The target was the preprotein translocase subunit SecB from Halanaerobium: METINFKDSIIELKNVEYKNIGISQDIIDDIEKDKEFSIEMKTEDNYKIQELNENHVTLEYKRKKYFIPESFYEIEIIVTINYNLECEDPDLDEVKEDIDKNKKQLLLPASTQASLLIAQLTNVDTNKIPDFDPPFYKG

The starting design was a 91-residue minibinder: MSEEFFPELTEEDEEEFEELWEEFKKEQNKDIAKILLLYRKLQKAKGKDPDEYEEARREFLEARREYLQKQLDFQQRFQELYLEFLARNRA

Predicted structure:
Amino acid sequence: METINFKDSIIELKNVEYKNIGISQDIIDDIEKDKEFSIEMKTEDNYKIQELNENHVTLEYKRKKYFIPESFYEIEIIVTINYNLECEDPDLDEVKEDIDKNKKQLLLPASTQASLLIAQLTNVDTNKIPDFDPPFYKG
Amino acid sequence: MSEEFFPELTEEDEEEFEELWEEFKKEQNKDIAKILLLYRKLQKAKGKDPDEYEEARREFLEARREYLQKQLDFQQRFQELYLEFLARNRA
Repeated sequence: METINFKDSIIELKNVEYKNIGISQDIIDDIEKDKEFSIEMKTEDNYKIQELNENHVTLEYKRKKYFIPESFYEIEIIVTINYNLECEDPDLDEVKEDIDKNKKQLLLPASTQASLLIAQLTNVDTNKIPDFDPPFYKG
Repeated sequence: MSEEFFPELTEEDEEEFEELWEEFKKEQNKDIAKILLLYRKLQKAKGKDPDEYEEARREFLEARREYLQKQLDFQQRFQELYLEFLARNRA
């Protein structure tokens, strides 16, 4: 089988959602009662193959940022990456497998943009938590 | 036109990134909890005792600044690790 090459990425920002979230009532209650509380910032990365043929592949990357319990903000970023495929008569099942094995590298242009956007969005309000994620896809 | 090279990550490189990220997340969550507590204290002091409000404001802004510094330090450490991967993979 010939080596499959992904070349000449084209990136498109498809959607940006930012929700202002207040402080969770559970946390407020704990603070009012002088109890310890915890909060966790979550990053969820997902991708899917939007289009795949012999000549190109389009990957859709999605990153969500939120807190448990809900606080500060919820963010969703959707970015697509289009690659040209360089492979004579590719086996599409093998291409899908290769994409999954190399997803961190193949999604890097999209995850980099998502990290930059999130840093900008989260650093506007002084009363929110700024977030500077590493640029890599987080599985 | 331009050819972008994105170095392949080895299994060891991926593990290093995941470990650094997980370590950072644990510290980040603690700092976020501290900032949230101070922000709530600031909200409760607003419009009441001016001395209490000013103290709460200073504490909140200081904790936020410490958090921001840790975020920037983490980005620098992460970039340095990425540059190490580039050097290793070109050898």

The site centred on a long target loop running from Thr126 to Lys138, which both binder helices contacted. The first helix also covered a hydrophobic patch around target Ile31, Phe37 and Met41, while the binder's N-terminal loop lay beside the target helix bearing Lys104 and Gln105. All structures and binding effects were computational predictions, not experimental measurements.

## Mutant 1: F6N and K44E

Together, F6N and K44E were predicted to be tolerated, and were not kept. Binder Phe6, in the N-terminal loop, had rested against target Gln105 and Pro109, whereas the smaller, polar asparagine only grazed Asn5 and Gln105. In the first helix, Glu44 gave up a marginal contact with target Glu32.

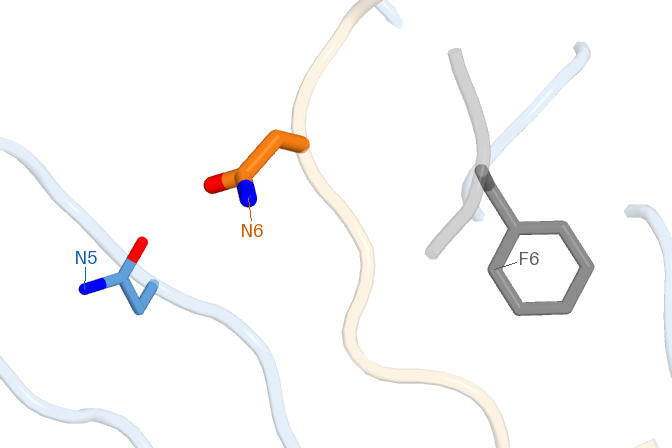
F6N near target Asn5, with the old binder overlaid on the new pose (old side chain gray, new orange, target residues blue). The close-ups each come from a single predicted structure, whose polar contacts are dashed; the text follows the consensus of the predictions, so the two can differ.

## Mutant 2: R64G and F74M

With R64G and F74M in the second helix, the modelled interface deteriorated. Binder Arg64 had hydrogen-bonded to the backbone of target Thr126 and lain against Thr126 and Pro130, while Phe74 had contacted target Pro134. The mutant had no reliable pose, and the pair alone could not show which replacement was responsible. Both were dropped.

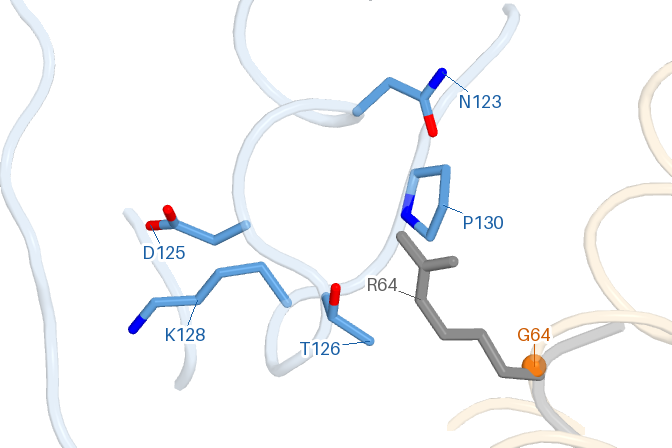
R64G near target Thr126 and Pro130, with the mutant overlaid on the earlier design's pose.

## Mutant 3: W21M

W21M left predicted affinity essentially unchanged and was not adopted. In the first helix, Trp21 had covered target Asp133, Pro134 and Lys138, whereas methionine only brushed the last two. The large ring therefore seemed dispensable.

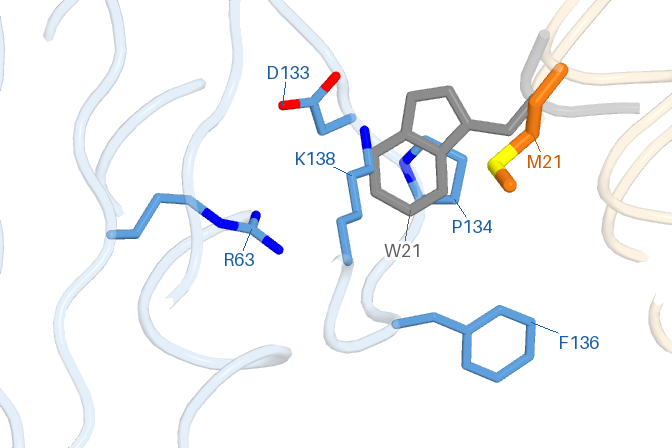
W21M beside target Asp133, Pro134 and Lys138.

## Mutant 4: K44R

The replacement K44R was predicted to be neutral. Arginine preserved the positive charge and, like lysine, scarcely reached target Glu32. Contacts shifted elsewhere, including a new salt bridge from binder Glu8 to target Lys101, but the starting design remained the best design so far.

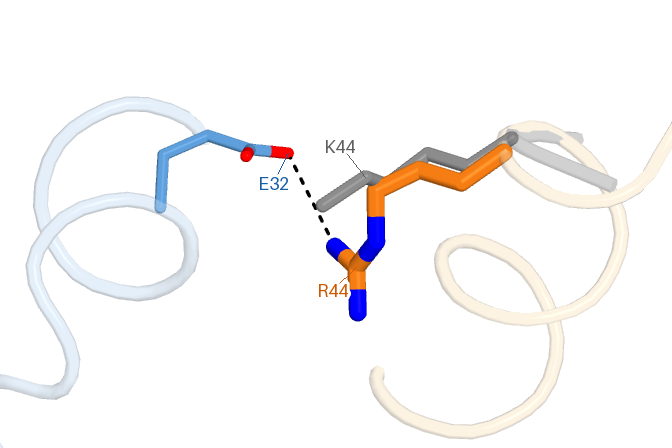
K44R near target Glu32, with the old binder overlaid on the new pose.

## Mutant 5: E22S

E22S was expected neither to enhance nor to reduce affinity, and was not kept. Serine removed the salt bridge between Glu22, in the first helix, and target Lys138, suggesting that this particular ion pair contributed little.

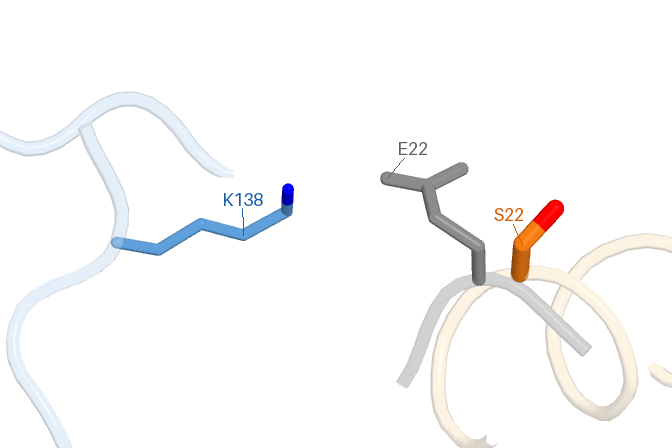
E22S beside target Lys138.

## Mutant 6: R64G

On its own, R64G was predicted to be damaging and was discarded. Glycine could not reproduce the arginine's contacts with target Thr126 and Pro130, and may also have destabilized the second helix. Without a dependable pose, the mechanism remained uncertain, but F74M was not needed for the deterioration.

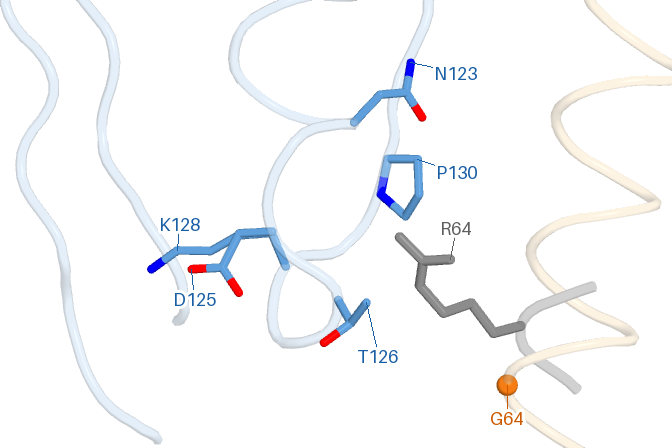
R64G beside target Thr126, Lys128 and Pro130.

## Mutant 7: P7V

The modelled interface improved with P7V, which became the best design so far. In the N-terminal loop, Pro7 had only skimmed target Gln105, whereas Val7 hydrogen-bonded to it through its own backbone. Proline lacks a backbone NH, so restoring that donor was a plausible explanation. Binder Glu14 also gained a salt bridge to target Lys104, although the second helix lost some packing.

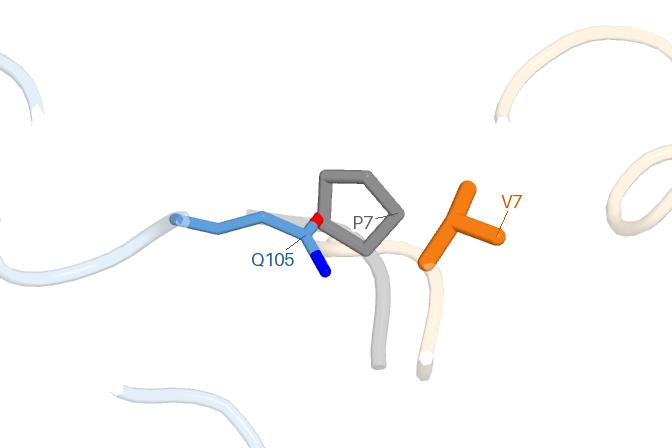
P7V beside target Gln105, with the old binder overlaid on the new pose.

## Mutant 8: R40Q

R40Q, made on the Val7 design, was predicted to be tolerated but was not carried forward. Glutamine at this first-helix position still lay against target Ile31 while losing the salt bridge to Glu32, so the charge appeared unnecessary.

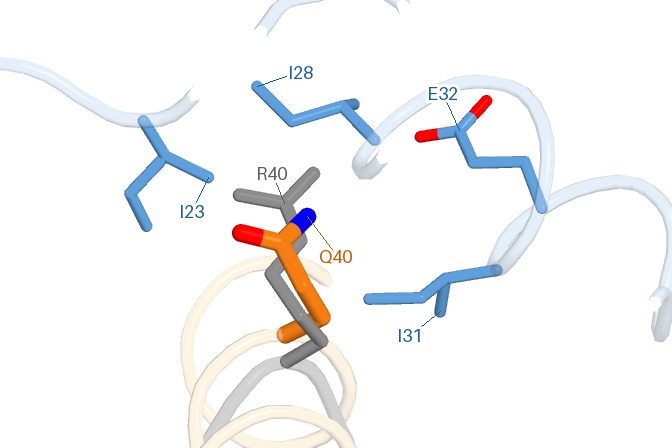
R40Q near target Ile31 and Glu32.

## Mutant 9: K25E

K25E was expected to enhance affinity greatly and became the best design so far. Lys25, in the first helix, had placed a positive charge near target Lys65. Glutamate instead formed a salt bridge with target Lys138. The size of the gain probably reflected one replacement both relieving a repulsion and adding an attraction.

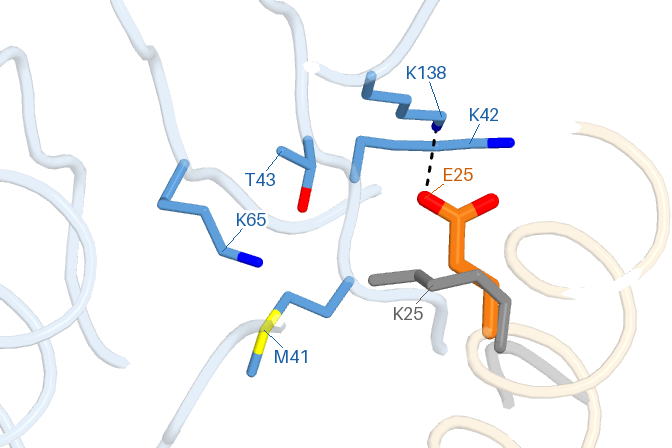
K25E among target Lys42, Lys65 and Lys138.

## Mutant 10: Y39W and L86M

Adding Y39W and L86M left the modelled interface about as favorable as before, and neither was kept. In the first helix, Trp39 retained the tyrosine's contact with target Asn127, hydrogen-bonded to its backbone and reached Ile23. In the second, Met86 sat more closely against target Gln105 than leucine had. The extra contacts brought no evident benefit.

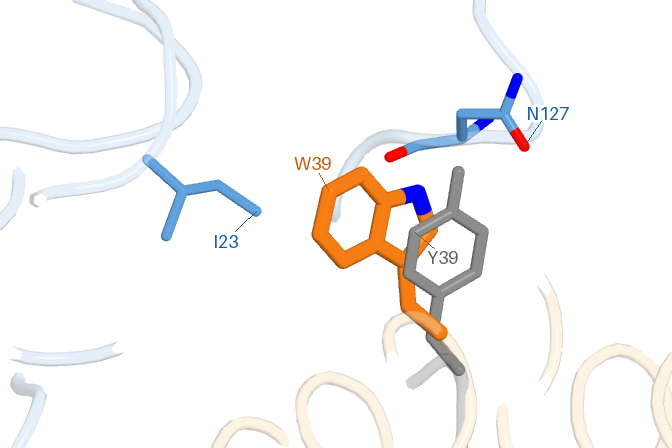
Y39W beside target Ile23 and Asn127.

## Mutant 11: F6M and K44V

The pair F6M and K44V was predicted to be tolerated and was not adopted. Binder Met6 preserved packing against target Asn102 and Leu106, exchanging contact with target Phe6 for Gln105. Val44 lost the salt bridge that Lys44 made to target Glu32 in this background, with no apparent net cost.

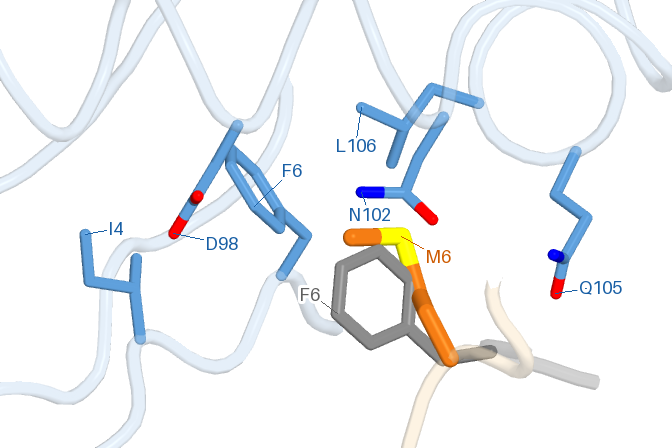
F6M near target Phe6, Asn102, Gln105 and Leu106.

## Mutant 12: Y82F

Predicted affinity was much the same after Y82F, which was not retained. Without its hydroxyl, this second-helix ring still met target Gln105 and Phe136 but no longer Leu108. The aromatic ring alone seemed sufficient.

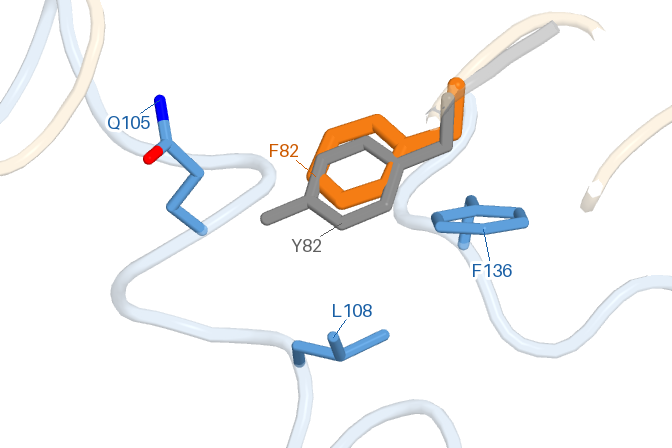
Y82F beside target Gln105, Leu108 and Phe136.

## Mutant 13: F17I and E25D

F17I and E25D, both in the first helix, were jointly predicted to be neutral and were not kept. Ile17 contacted target Lys104 and Phe136 as phenylalanine had, and Asp25 preserved the salt bridge to target Lys138, suggesting that charge mattered more than length. Binder Val7 lost its hydrogen bond, perhaps offset by new contacts from Glu18 to target Lys104 and Gly139.

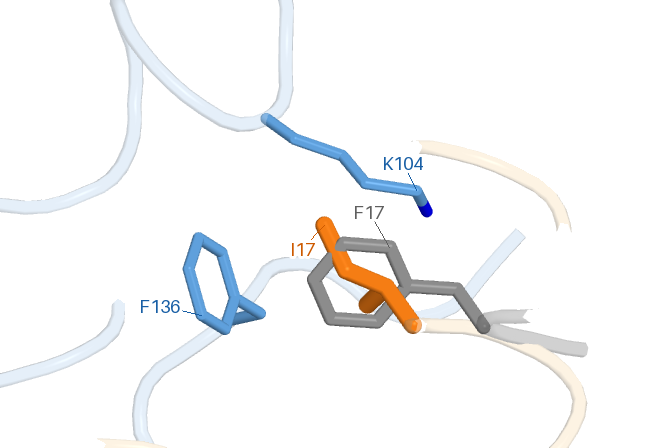
F17I beside target Lys104 and Phe136.

## Mutant 14: L68W

L68W made no appreciable difference to expected affinity, so leucine stayed. The larger second-helix side chain kept contact with target Pro130 and extended to Phe132, but covering more of this loop apparently added little.

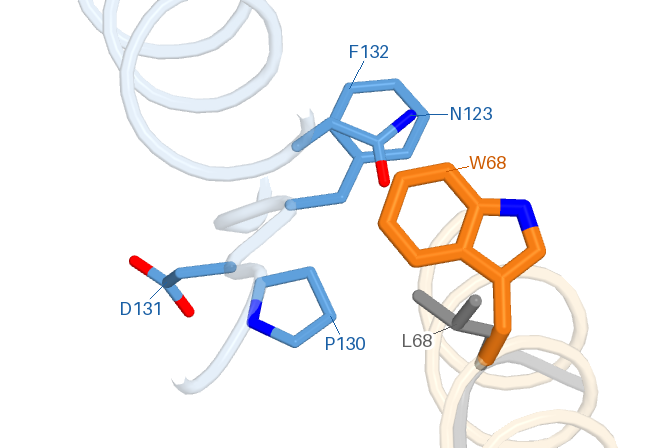
L68W near target Pro130 and Phe132.

## Mutant 15: E3W and F6L

The combination of E3W and F6L was predicted to be advantageous and became the best design so far. In the N-terminal loop, Glu3 had made no persistent contact. Trp3 lay against target Tyr83, Gln105 and Leu106, hydrogen-bonded to Tyr83, and paired its backbone with that of target Phe6. Binder Met1 gained backbone hydrogen bonds to target Asp8 and Ser9, while Leu6 kept the phenylalanine's partners, target Phe6, Asn102 and Leu106. Anchoring of the binder's terminus along a target strand was a likely explanation, although neither replacement was tested alone.

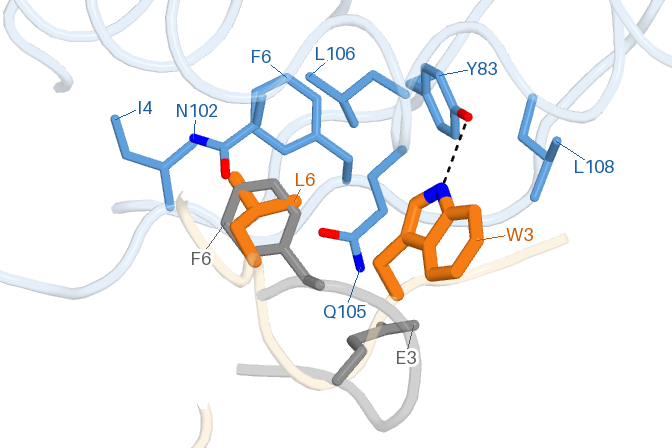
E3W and F6L near target Phe6, Tyr83, Gln105 and Leu106.

## Mutant 16: E22D and A33V

E22D and A33V, in the first helix, were predicted to be tolerated and were not carried forward. Neither acid at position 22 engaged the target consistently in this background. Val33 traded alanine's contact with target Phe37 for Ile31, Ser38 and Ile39, apparently rearranging the packing without strengthening it.

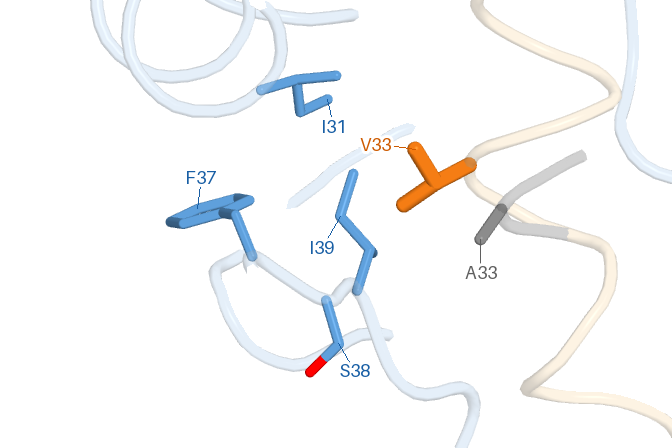
A33V among target Ile31, Phe37, Ser38 and Ile39.

## Mutant 17: K44R

In the new background, K44R again left predicted affinity about the same and was not kept. A glancing contact with target Glu32 gave way to an equally slight one with Ile31, consistent with a peripheral position.

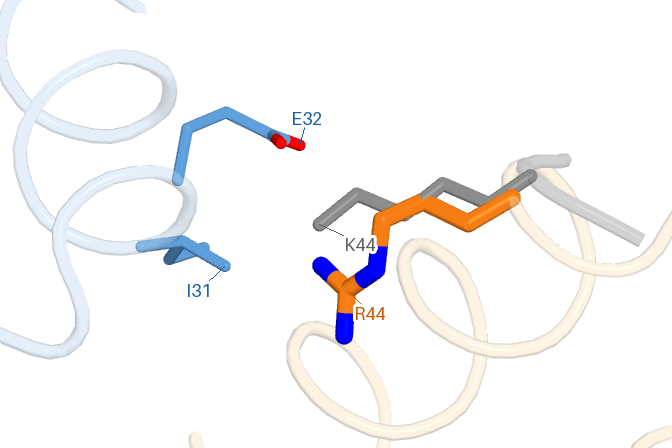
K44R near target Ile31 and Glu32.

## Design and interface preferences

The best design overall was mutant 15, carrying E3W, F6L, P7V and K25E: MSWEFLVELTEEDEEEFEELWEEFEKEQNKDIAKILLLYRKLQKAKGKDPDEYEEARREFLEARREYLQKQLDFQQRFQELYLEFLARNRA

Its interface was modelled with confidence and was greatly improved over that of the starting design.

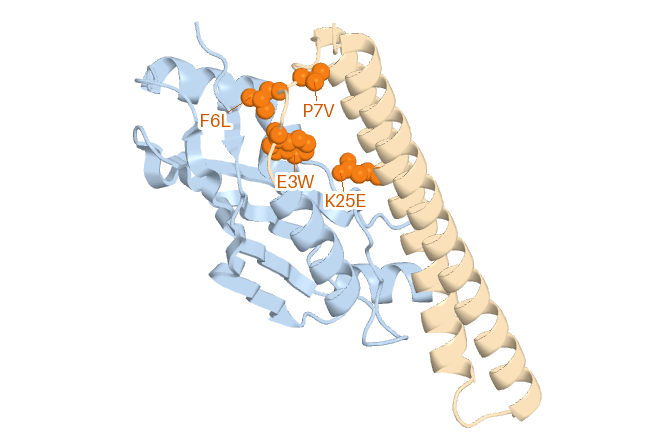
The whole final complex, with the target pale blue, the binder pale orange and side chains that differ from the start as orange spheres.

The predictions favored a binder that gripped the long target loop with both hydrogen bonds and nonpolar packing. Binder Arg64, Tyr67 and Gln75 bonded to its backbone, while Leu68, Leu72, Phe78 and Tyr82 covered its prolines and phenylalanines. Binder Ile32, Leu36 and Leu37 occupied the neighbouring hydrophobic patch. Most of these roles were inferred from contacts alone, because the positions were never varied.

The clearest preference was for an acidic side chain at binder position 25, near target Lys65 and Lys138. At the binder's N-terminus, the predictions favored an available backbone NH at position 7, as valine provided, and tryptophan at position 3 together with leucine at position 6. Extra bulk at positions 33, 39 and 68 offered no clear gain in the mutants tested, and the charges at 22, 40 and 44 appeared optional. The choices to avoid, by these predictions, were glycine in place of Arg64, lysine at position 25 and proline at position 7.